A helical surface that mixes greasy side chains with charged and small polar ones poses a double problem: a binder has to cover the hydrocarbon without stranding the polar groups beside it. The site studied here, on bacterial 50S ribosomal protein L17, was such a surface. All binding outcomes below are predictions drawn from modeled target–binder complexes, and none was measured.

Target sequence: MRHRKKGRRLGRFSSEKNALMRNLLTSLFKYESVITTEAKAKELIPVAEKVISIARKQDINAIRRVSGIIYEKEVASKIFSSTDLFRKESGHFHVYKLGVRQGDGAPLVKIALIK

Starting binder, a 70-residue minibinder with three helices: DEEEEEEIIEELGEMLEELLEKFAEIDEHADVIAEIAKDAMKRRDISMLRRLIRILIKELEKAEEEEEEQ

Structure prediction before any mutation:
Amino acid sequence: MRHRKKGRRLGRFSSEKNALMRNLLTSLFKYESVITTEAKAKELIPVAEKVISIARKQDINAIRRVSGIIYEKEVASKIFSSTDLFRKESGHFHVYKLGVRQGDGAPLVKIALIK
Amino acid sequence: DEEEEEEIIEELGEMLEELLEKFAEIDEHADVIAEIAKDAMKRRDISMLRRLIRILIKELEKAEEEEEEQ
């Protein structure tokens, strides 16, 4: 019986983490805000800032790299077209605490894109 | 003034459509560039339109040079 399921934490965990990150990134740029846990927000914001930094170059390599990260082509296009994002080097996001509670008490936050 | 700007934008848009058609045969990212071009047309962003044209011409010339070297 040839098994293997995946299930090996190493590989599968990386693929699931990358997909979650890309979904959060796509939503953040699409809706200009996203609600998530504080822990995920700490991971998301540096990556979102990196995407903006790559897009600032506005060359074919930037288009290819951002398109490989952002799932929706319209969202990728929105990033390149949003010239207001390129006026400053960083600090494009603000984190609003939304409280916690419920079983695990995980802190929830809203990340908002700052023009 | 506005008539000249509109003619320029339409001319750039026609050039982009032709270049994107050729680029789509060699690079899947033509669809993202097409979306950027559509938005630039709506915003009347001539600078972005010219930039996209330069990008496409450069990539198409690069692809032809690589093909000839093989």
């Amino acid at each position: 019986m040839r098994h293997r399921k995946k299930g090996r934490r190493l590989g599968r965990f990386s693929s699931e983490k990358n997909a979650l990150m890309r979904n959060l990134l796509t939503s953040l740029f699409k809706y200009e805000s996203v609600i998530t846990t504080e822990a995920k927000a700490k991971e998301l914001i540096p990556v979102a800032e990196k995407v903006i930094s790559i897009a600032r170059k506005q060359d074919i390599n930037a288009i290819r790299r951002v398109s490989g990260i952002i799932y929706e082509k319209e969202v990728a296009s929105k990033i390149f077209s949003s010239t207001d994002l390129f006026r400053k080097e960083s600090g494009h996001f603000h984190v609003y605490k939304l409280g916690v509670r419920q079983g695990d008490g995980a802190p929830l936050v809203k990340i908002a894109l700052i023009k | 003034d506005e008539e000249e700007e509109e003619e320029i934008i339409e001319e750039l848009g026609e050039m982009l459509e032709e270049l994107l058609e050729k680029f789509a045969e060699i690079d899947e990212h033509a669809d993202v560039i097409a979306e950027i071009a559509k938005d630039a047309m709506k915003r009347r962003d001539i600078s972005m339109l010219r930039r996209l044209i330069r990008i496409l011409i450069k990539e198409l010339e690069k692809a032809e040079e690589e093909e000839e070297e093989q």

In the starting model, the binder's second helix lay across target I63, K73, S77 and F80 and reached target S81. Its third helix met target Q58, D59 and I60, and binder F23 in the first helix also touched I60. Binder D27 and E59 each formed a salt bridge with target R64. Each set of mutations was made on the best design so far.

V32A/E35D/D39E/E59A greatly underperformed the starting design in silico, with no reliable bound arrangement. In the second helix, binder V32 had rested on target I63 and K73, E35 had contacted K73 and S77, and D39 had hydrogen-bonded to S81. In the third, E59 had paired with target R64. The alanines removed packing surface and a charge, while the other two mutations altered the reach of an acid, so no single cause could be assigned.

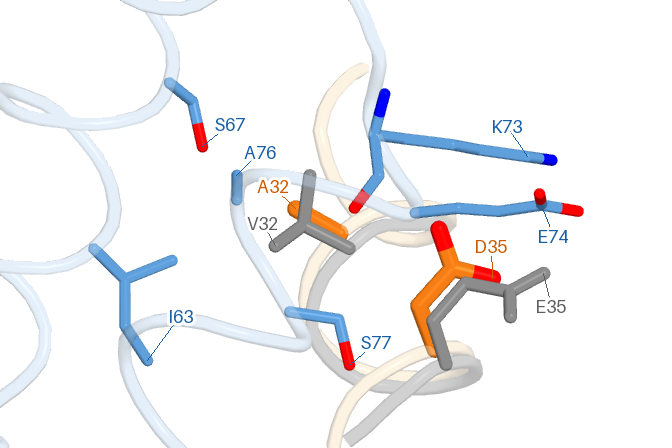
V32A and E35D laid onto the earlier design's pose near target I63, K73, E74 and S77, with old side chains gray, new ones orange and target residues blue. Throughout, dashed lines are the polar contacts of just the one model drawn; the text follows the consensus of the predictions, so the two can differ.

D27H, in the loop before the second helix, was expected to be a far weaker binder than the start. The aspartate had formed a salt bridge with target R64, and with histidine there the model could not place the binder confidently. A mostly neutral imidazole is a poor substitute for a carboxylate beside arginine, suggesting that this charge pair helped anchor the complex.

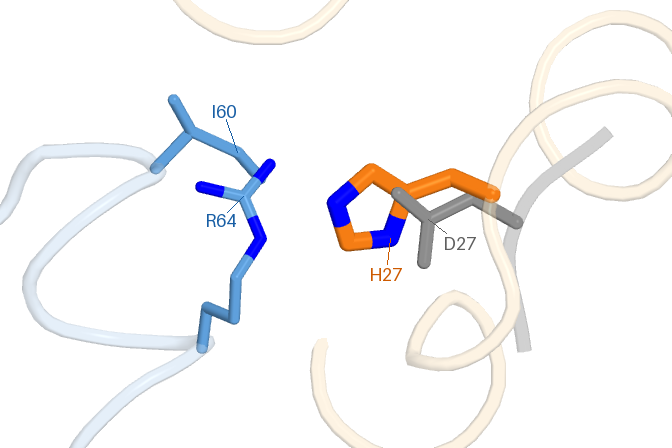
D27H beside target I60 and R64.

With I33L/E35K/R43N/E59V, the design underperformed the start in silico. Binder L33 kept the contact with target I63, and K35 turned an acid–acid encounter with target E74 into a salt bridge. Binder D31 also paired with target K73. However, V59 gave up the bridge to target R64, N43 lost a faint touch on S81, and binder I36 lost both its packing on I63 and its backbone hydrogen bond to S77. The new charge pairs apparently did not repay those losses.

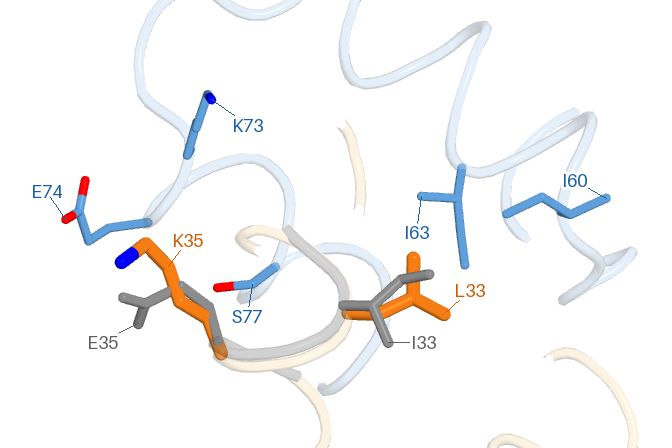
E35K and I33L among target I60, I63, K73, E74 and S77.

E59H alone fell far short of the start in silico and left the binding geometry uncertain. The binder's glutamate had done two jobs, lying against target I60 and offering its carboxylate to R64. Together with D27H, this suggested that the arginine needed both of its acidic partners.

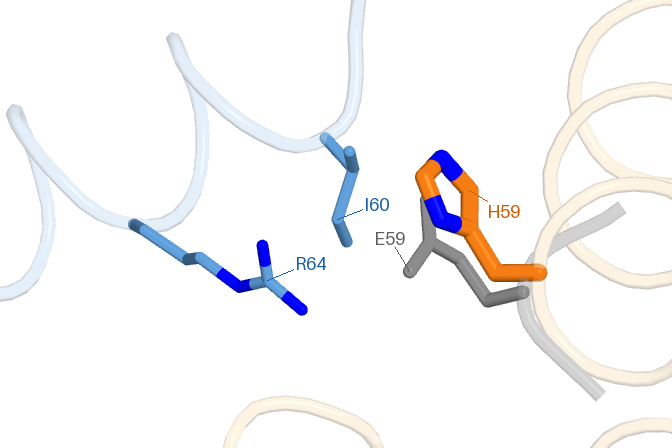
E59H next to target I60 and R64.

H29E/D39H/R43N/R51N was expected to bind more weakly than the start. Binder E29 still lay against target R64, and N51 hydrogen-bonded to the backbone of target Q58, a residue the arginine had also bonded to. H39 traded a hydrogen bond to target S81 for simple contact, and N43 made no lasting contact. Binder I33 left target I63, and the backbone bonds from binder E35 and I36 to target S77 disappeared, hinting that the second helix sat less snugly.

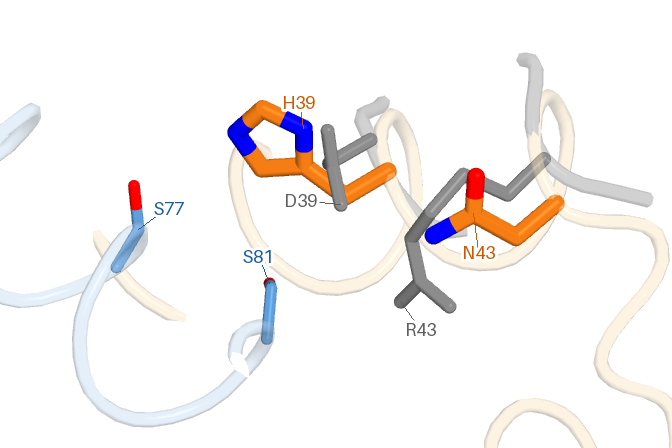
D39H and R43N near target S77 and S81.

R43Q outperformed the start in silico and became the best design so far. This second-helix position only grazed target S81, whether as arginine or glutamine. The visible gain was a hydrogen bond from binder D39 to target S77. Removing a nearby positive charge may have freed the aspartate, although asparagine at position 43 had brought no such bond in the earlier combinations.

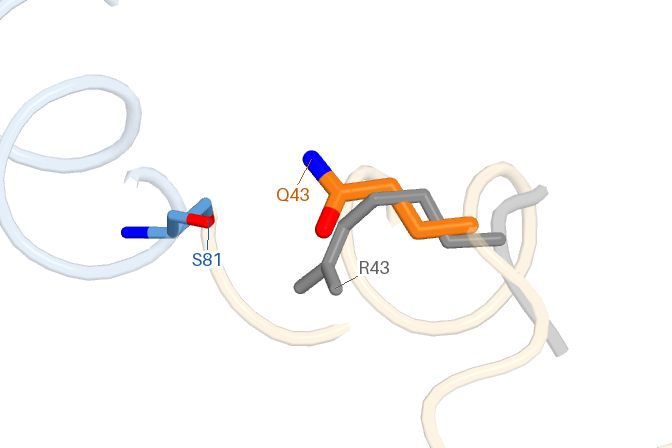
R43Q beside target S81.

Adding D31Y/M48R gave an expected weaker binder than the R43Q design. Binder Y31 lay on target K73, as the aspartate had. In the third helix, M48 had brushed target Q58 and F80, whereas R48 packed against S81 and hydrogen-bonded to it. Meanwhile, binder E35, I36 and D39 all lost their hydrogen bonds to target S77, plausibly a greater cost than the new bond could cover.

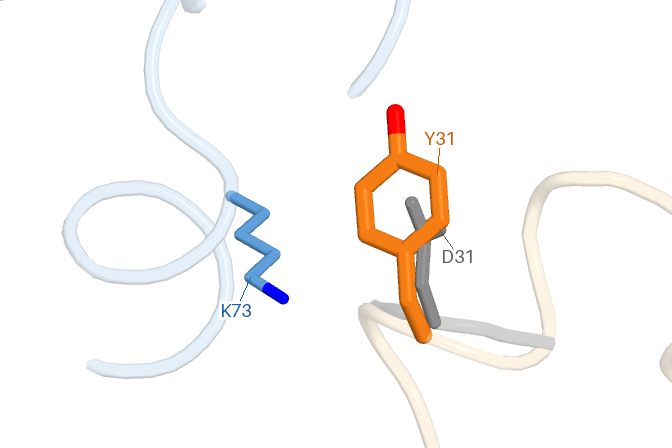
D31Y against target K73.

R51K/E59S also underperformed the R43Q design in silico. Binder K51 hydrogen-bonded to target Q58, where the arginine had been packing in that design. S59, short and uncharged, scarcely reached target I60 and lost the salt bridge to R64, which seemed the likelier source of the decline.

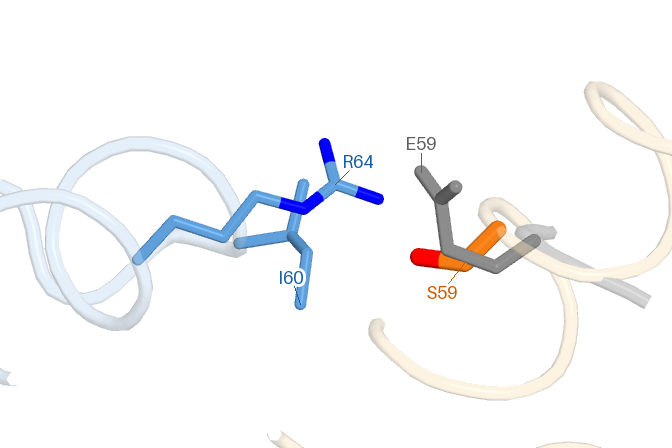
E59S near target I60 and R64.

For D31E/E59N, the prediction was much weaker binding than for the best design so far. The longer E31 formed a salt bridge with target K73, and binder F23 settled onto target I60. N59 retained contact with I60 but not the bridge to R64, and binder I36 slipped off target I63. Again, an ion pair at K73 did not appear to replace one at R64.

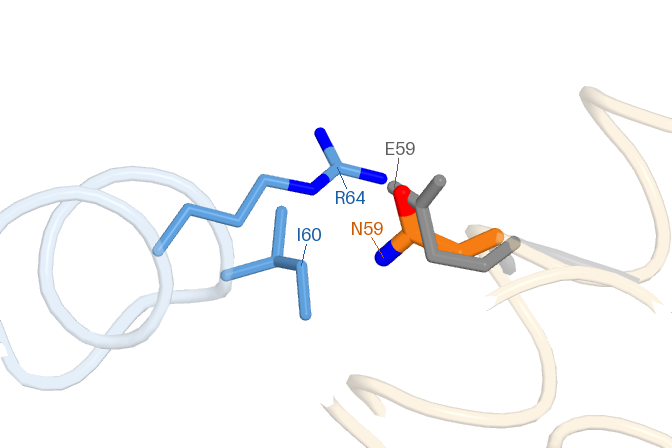
E59N with target I60 and R64.

F23Q/I55Y underperformed the R43Q design in silico by a wide margin, and no dependable complex emerged. Binder F23 had been lightly touching target I60, while I55 in the third helix had packed on D59 and I60. Glutamine removed a hydrophobic ring, and tyrosine may have been too bulky for the isoleucine's place. Either could have disturbed the cover over target I60.

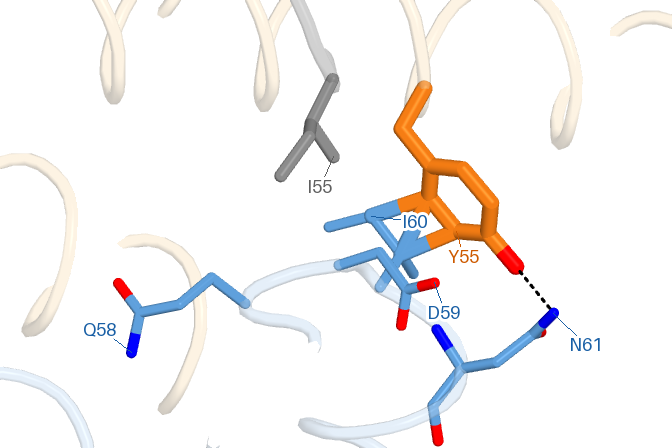
I55Y facing target Q58, D59, I60 and N61.

E18P/V32L was expected to be a stronger binder than the R43Q design, and both mutations were carried forward. Position 18 in the first helix made no lasting target contact before or after. Binder V32 had reached target I63 and K73, and the longer leucine extended that contact to S67, A76 and S77. Binder F23 also gained packing on target I60, and E35 on S77. Better filling of this patch was the natural explanation, though the leucine was not tested apart from the proline, a residue that usually strains a helix.

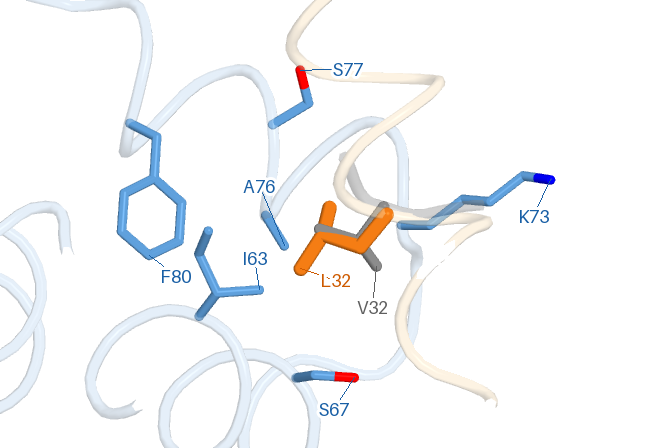
V32L among target I63, S67, K73, A76, S77 and F80.

I36L underperformed the new best design in silico. Leucine in this second-helix position still touched target I63, S77 and F80, but the backbone hydrogen bond to S77 was lost. Binder F23 also eased off target I60, while E35 gained contact with K73. Since the two side chains are isomers, the shape of isoleucine probably mattered to how the helix was seated.

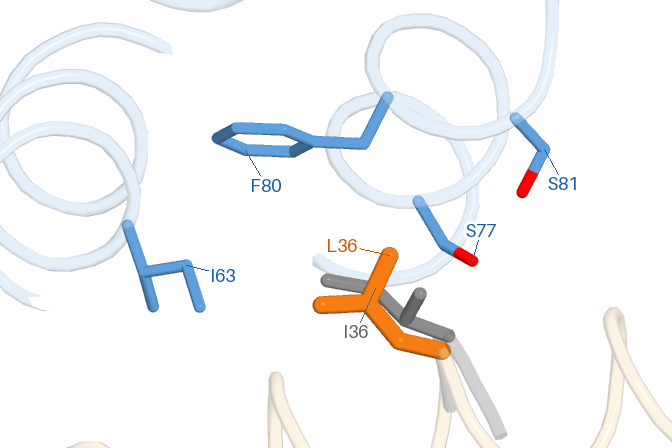
I36L against target I63, S77, F80 and S81.

E5L/E35Q/M48L/E67A outperformed the best design so far in silico and replaced it. Binder Q35 kept the packing on target E74 and S77 and the backbone bond to S77, while removing a negative charge close to E74. L48 rested on target S81, where methionine had only skimmed Q58 and F80. Binder positions 5 and 67, in the first and third helices, stayed clear of the target. Relief of charge repulsion and firmer packing were both plausible contributors, and they were not separated.

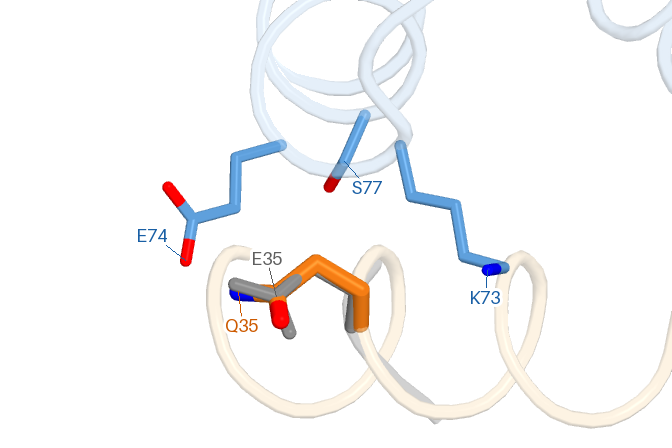
E35Q beside target K73, E74 and S77.

D31N/R51L/I55W/E59Q was expected to be a much weaker binder than that design, and its position on the target was unresolved. Binder D31 had contacted target K73, while R51, I55 and E59 had lined Q58, D59 and I60. The mutations removed three charges, including a partner of target R64, and put a large indole in place of isoleucine. Lost pairing and crowding could both have contributed.

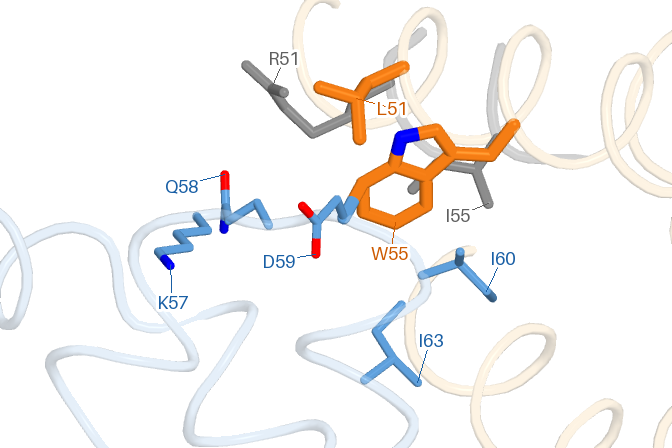
I55W and R51L facing target K57, Q58, D59, I60 and I63.

In silico, F23M/H29E greatly underperformed the best design so far. Binder M23 lost the phenylalanine's light contact with target I60. E29, at the start of the second helix, stayed against target R64 and added a hydrogen bond to S67. These small contact changes did not explain so large a drop, although F23 may also have supported the binder's own fold.

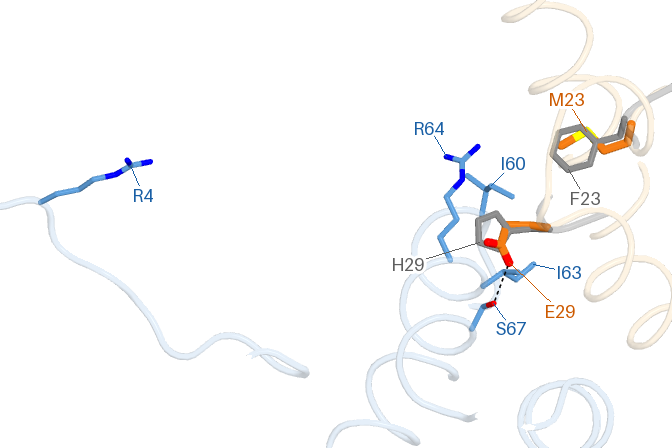
H29E and F23M with target R4, I60, I63, R64 and S67.

E6R/H29E was expected to be a weaker binder than the best design so far. Binder position 6, in the first helix, made no lasting target contact in either form, and E29 again lay on target R64 and bonded to S67. The contacts offered no clear reason for the loss. Every design containing H29E had underperformed in silico, but each carried other mutations too.

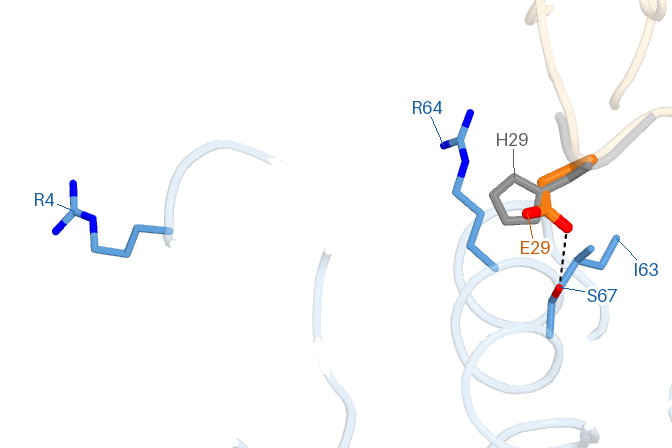
H29E near target R4, I63, R64 and S67.

D45E/L48F markedly underperformed the best design so far in silico. Binder E45, in the loop before the third helix, packed on target T83, which the aspartate had only grazed. F48 lay on target Q58 and F80 instead of the leucine's S81, and binder H29 gained a hydrogen bond to target S67. Added contacts thus did not ensure a better prediction. The ring may have fitted awkwardly, but the contacts did not establish that.

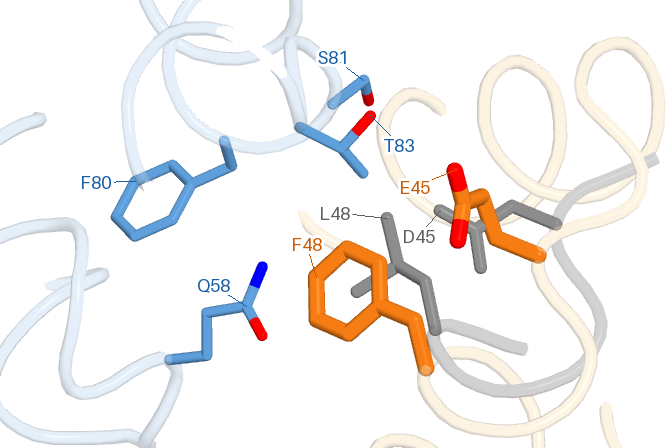
L48F and D45E among target Q58, F80, S81 and T83.

The best design overall carried E5L/E18P/V32L/E35Q/R43Q/M48L/E67A. It had a confidently modeled interface and was expected to be a far stronger binder than the start.

Final binder: DEEELEEIIEELGEMLEPLLEKFAEIDEHADLIAQIAKDAMKQRDISLLRRLIRILIKELEKAEEEAEEQ

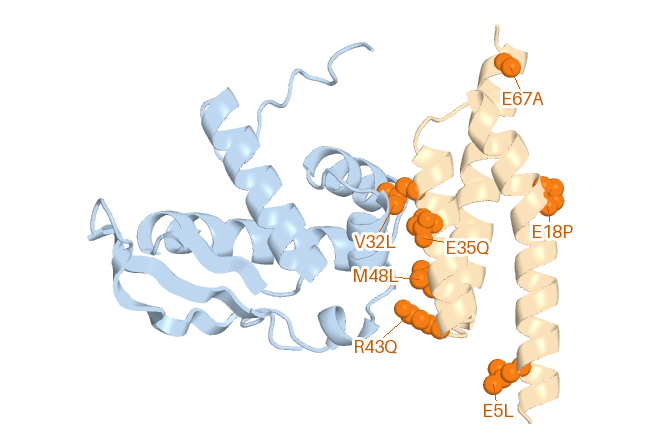
The final complex, with the target pale blue, the binder pale orange and side chains that differ from the start shown as orange spheres.

For this target, the predictions favored aliphatic packing bordered by well-placed polar groups. Binder L32, I33 and I36 covered target I63, with L32 reaching S67, K73, A76 and S77, and I36 reaching F80. Binder I55 covered target D59 and I60, with F23 close by. Acids at binder positions 27 and 59 paired with target R64, and every design that replaced either one underperformed in silico. Hydrogen bonds to target S77 from binder positions 35, 36 and 39 also marked the best design, as did neutral glutamines at binder 35 and 43 and leucine at 48. Binder H29, D31 and R51 completed the rim against target R64, K73 and Q58.

The predictions argued most directly against losing either acid at target R64 or exchanging binder I36 for leucine. Less certainly, because these came in combinations, they disfavored large aromatics at binder 48 or 55, glutamate at 29 and replacement of F23. New polar contacts at the rim were not enough when the pairing with target R64 or the hydrogen bonds to S77 were lost.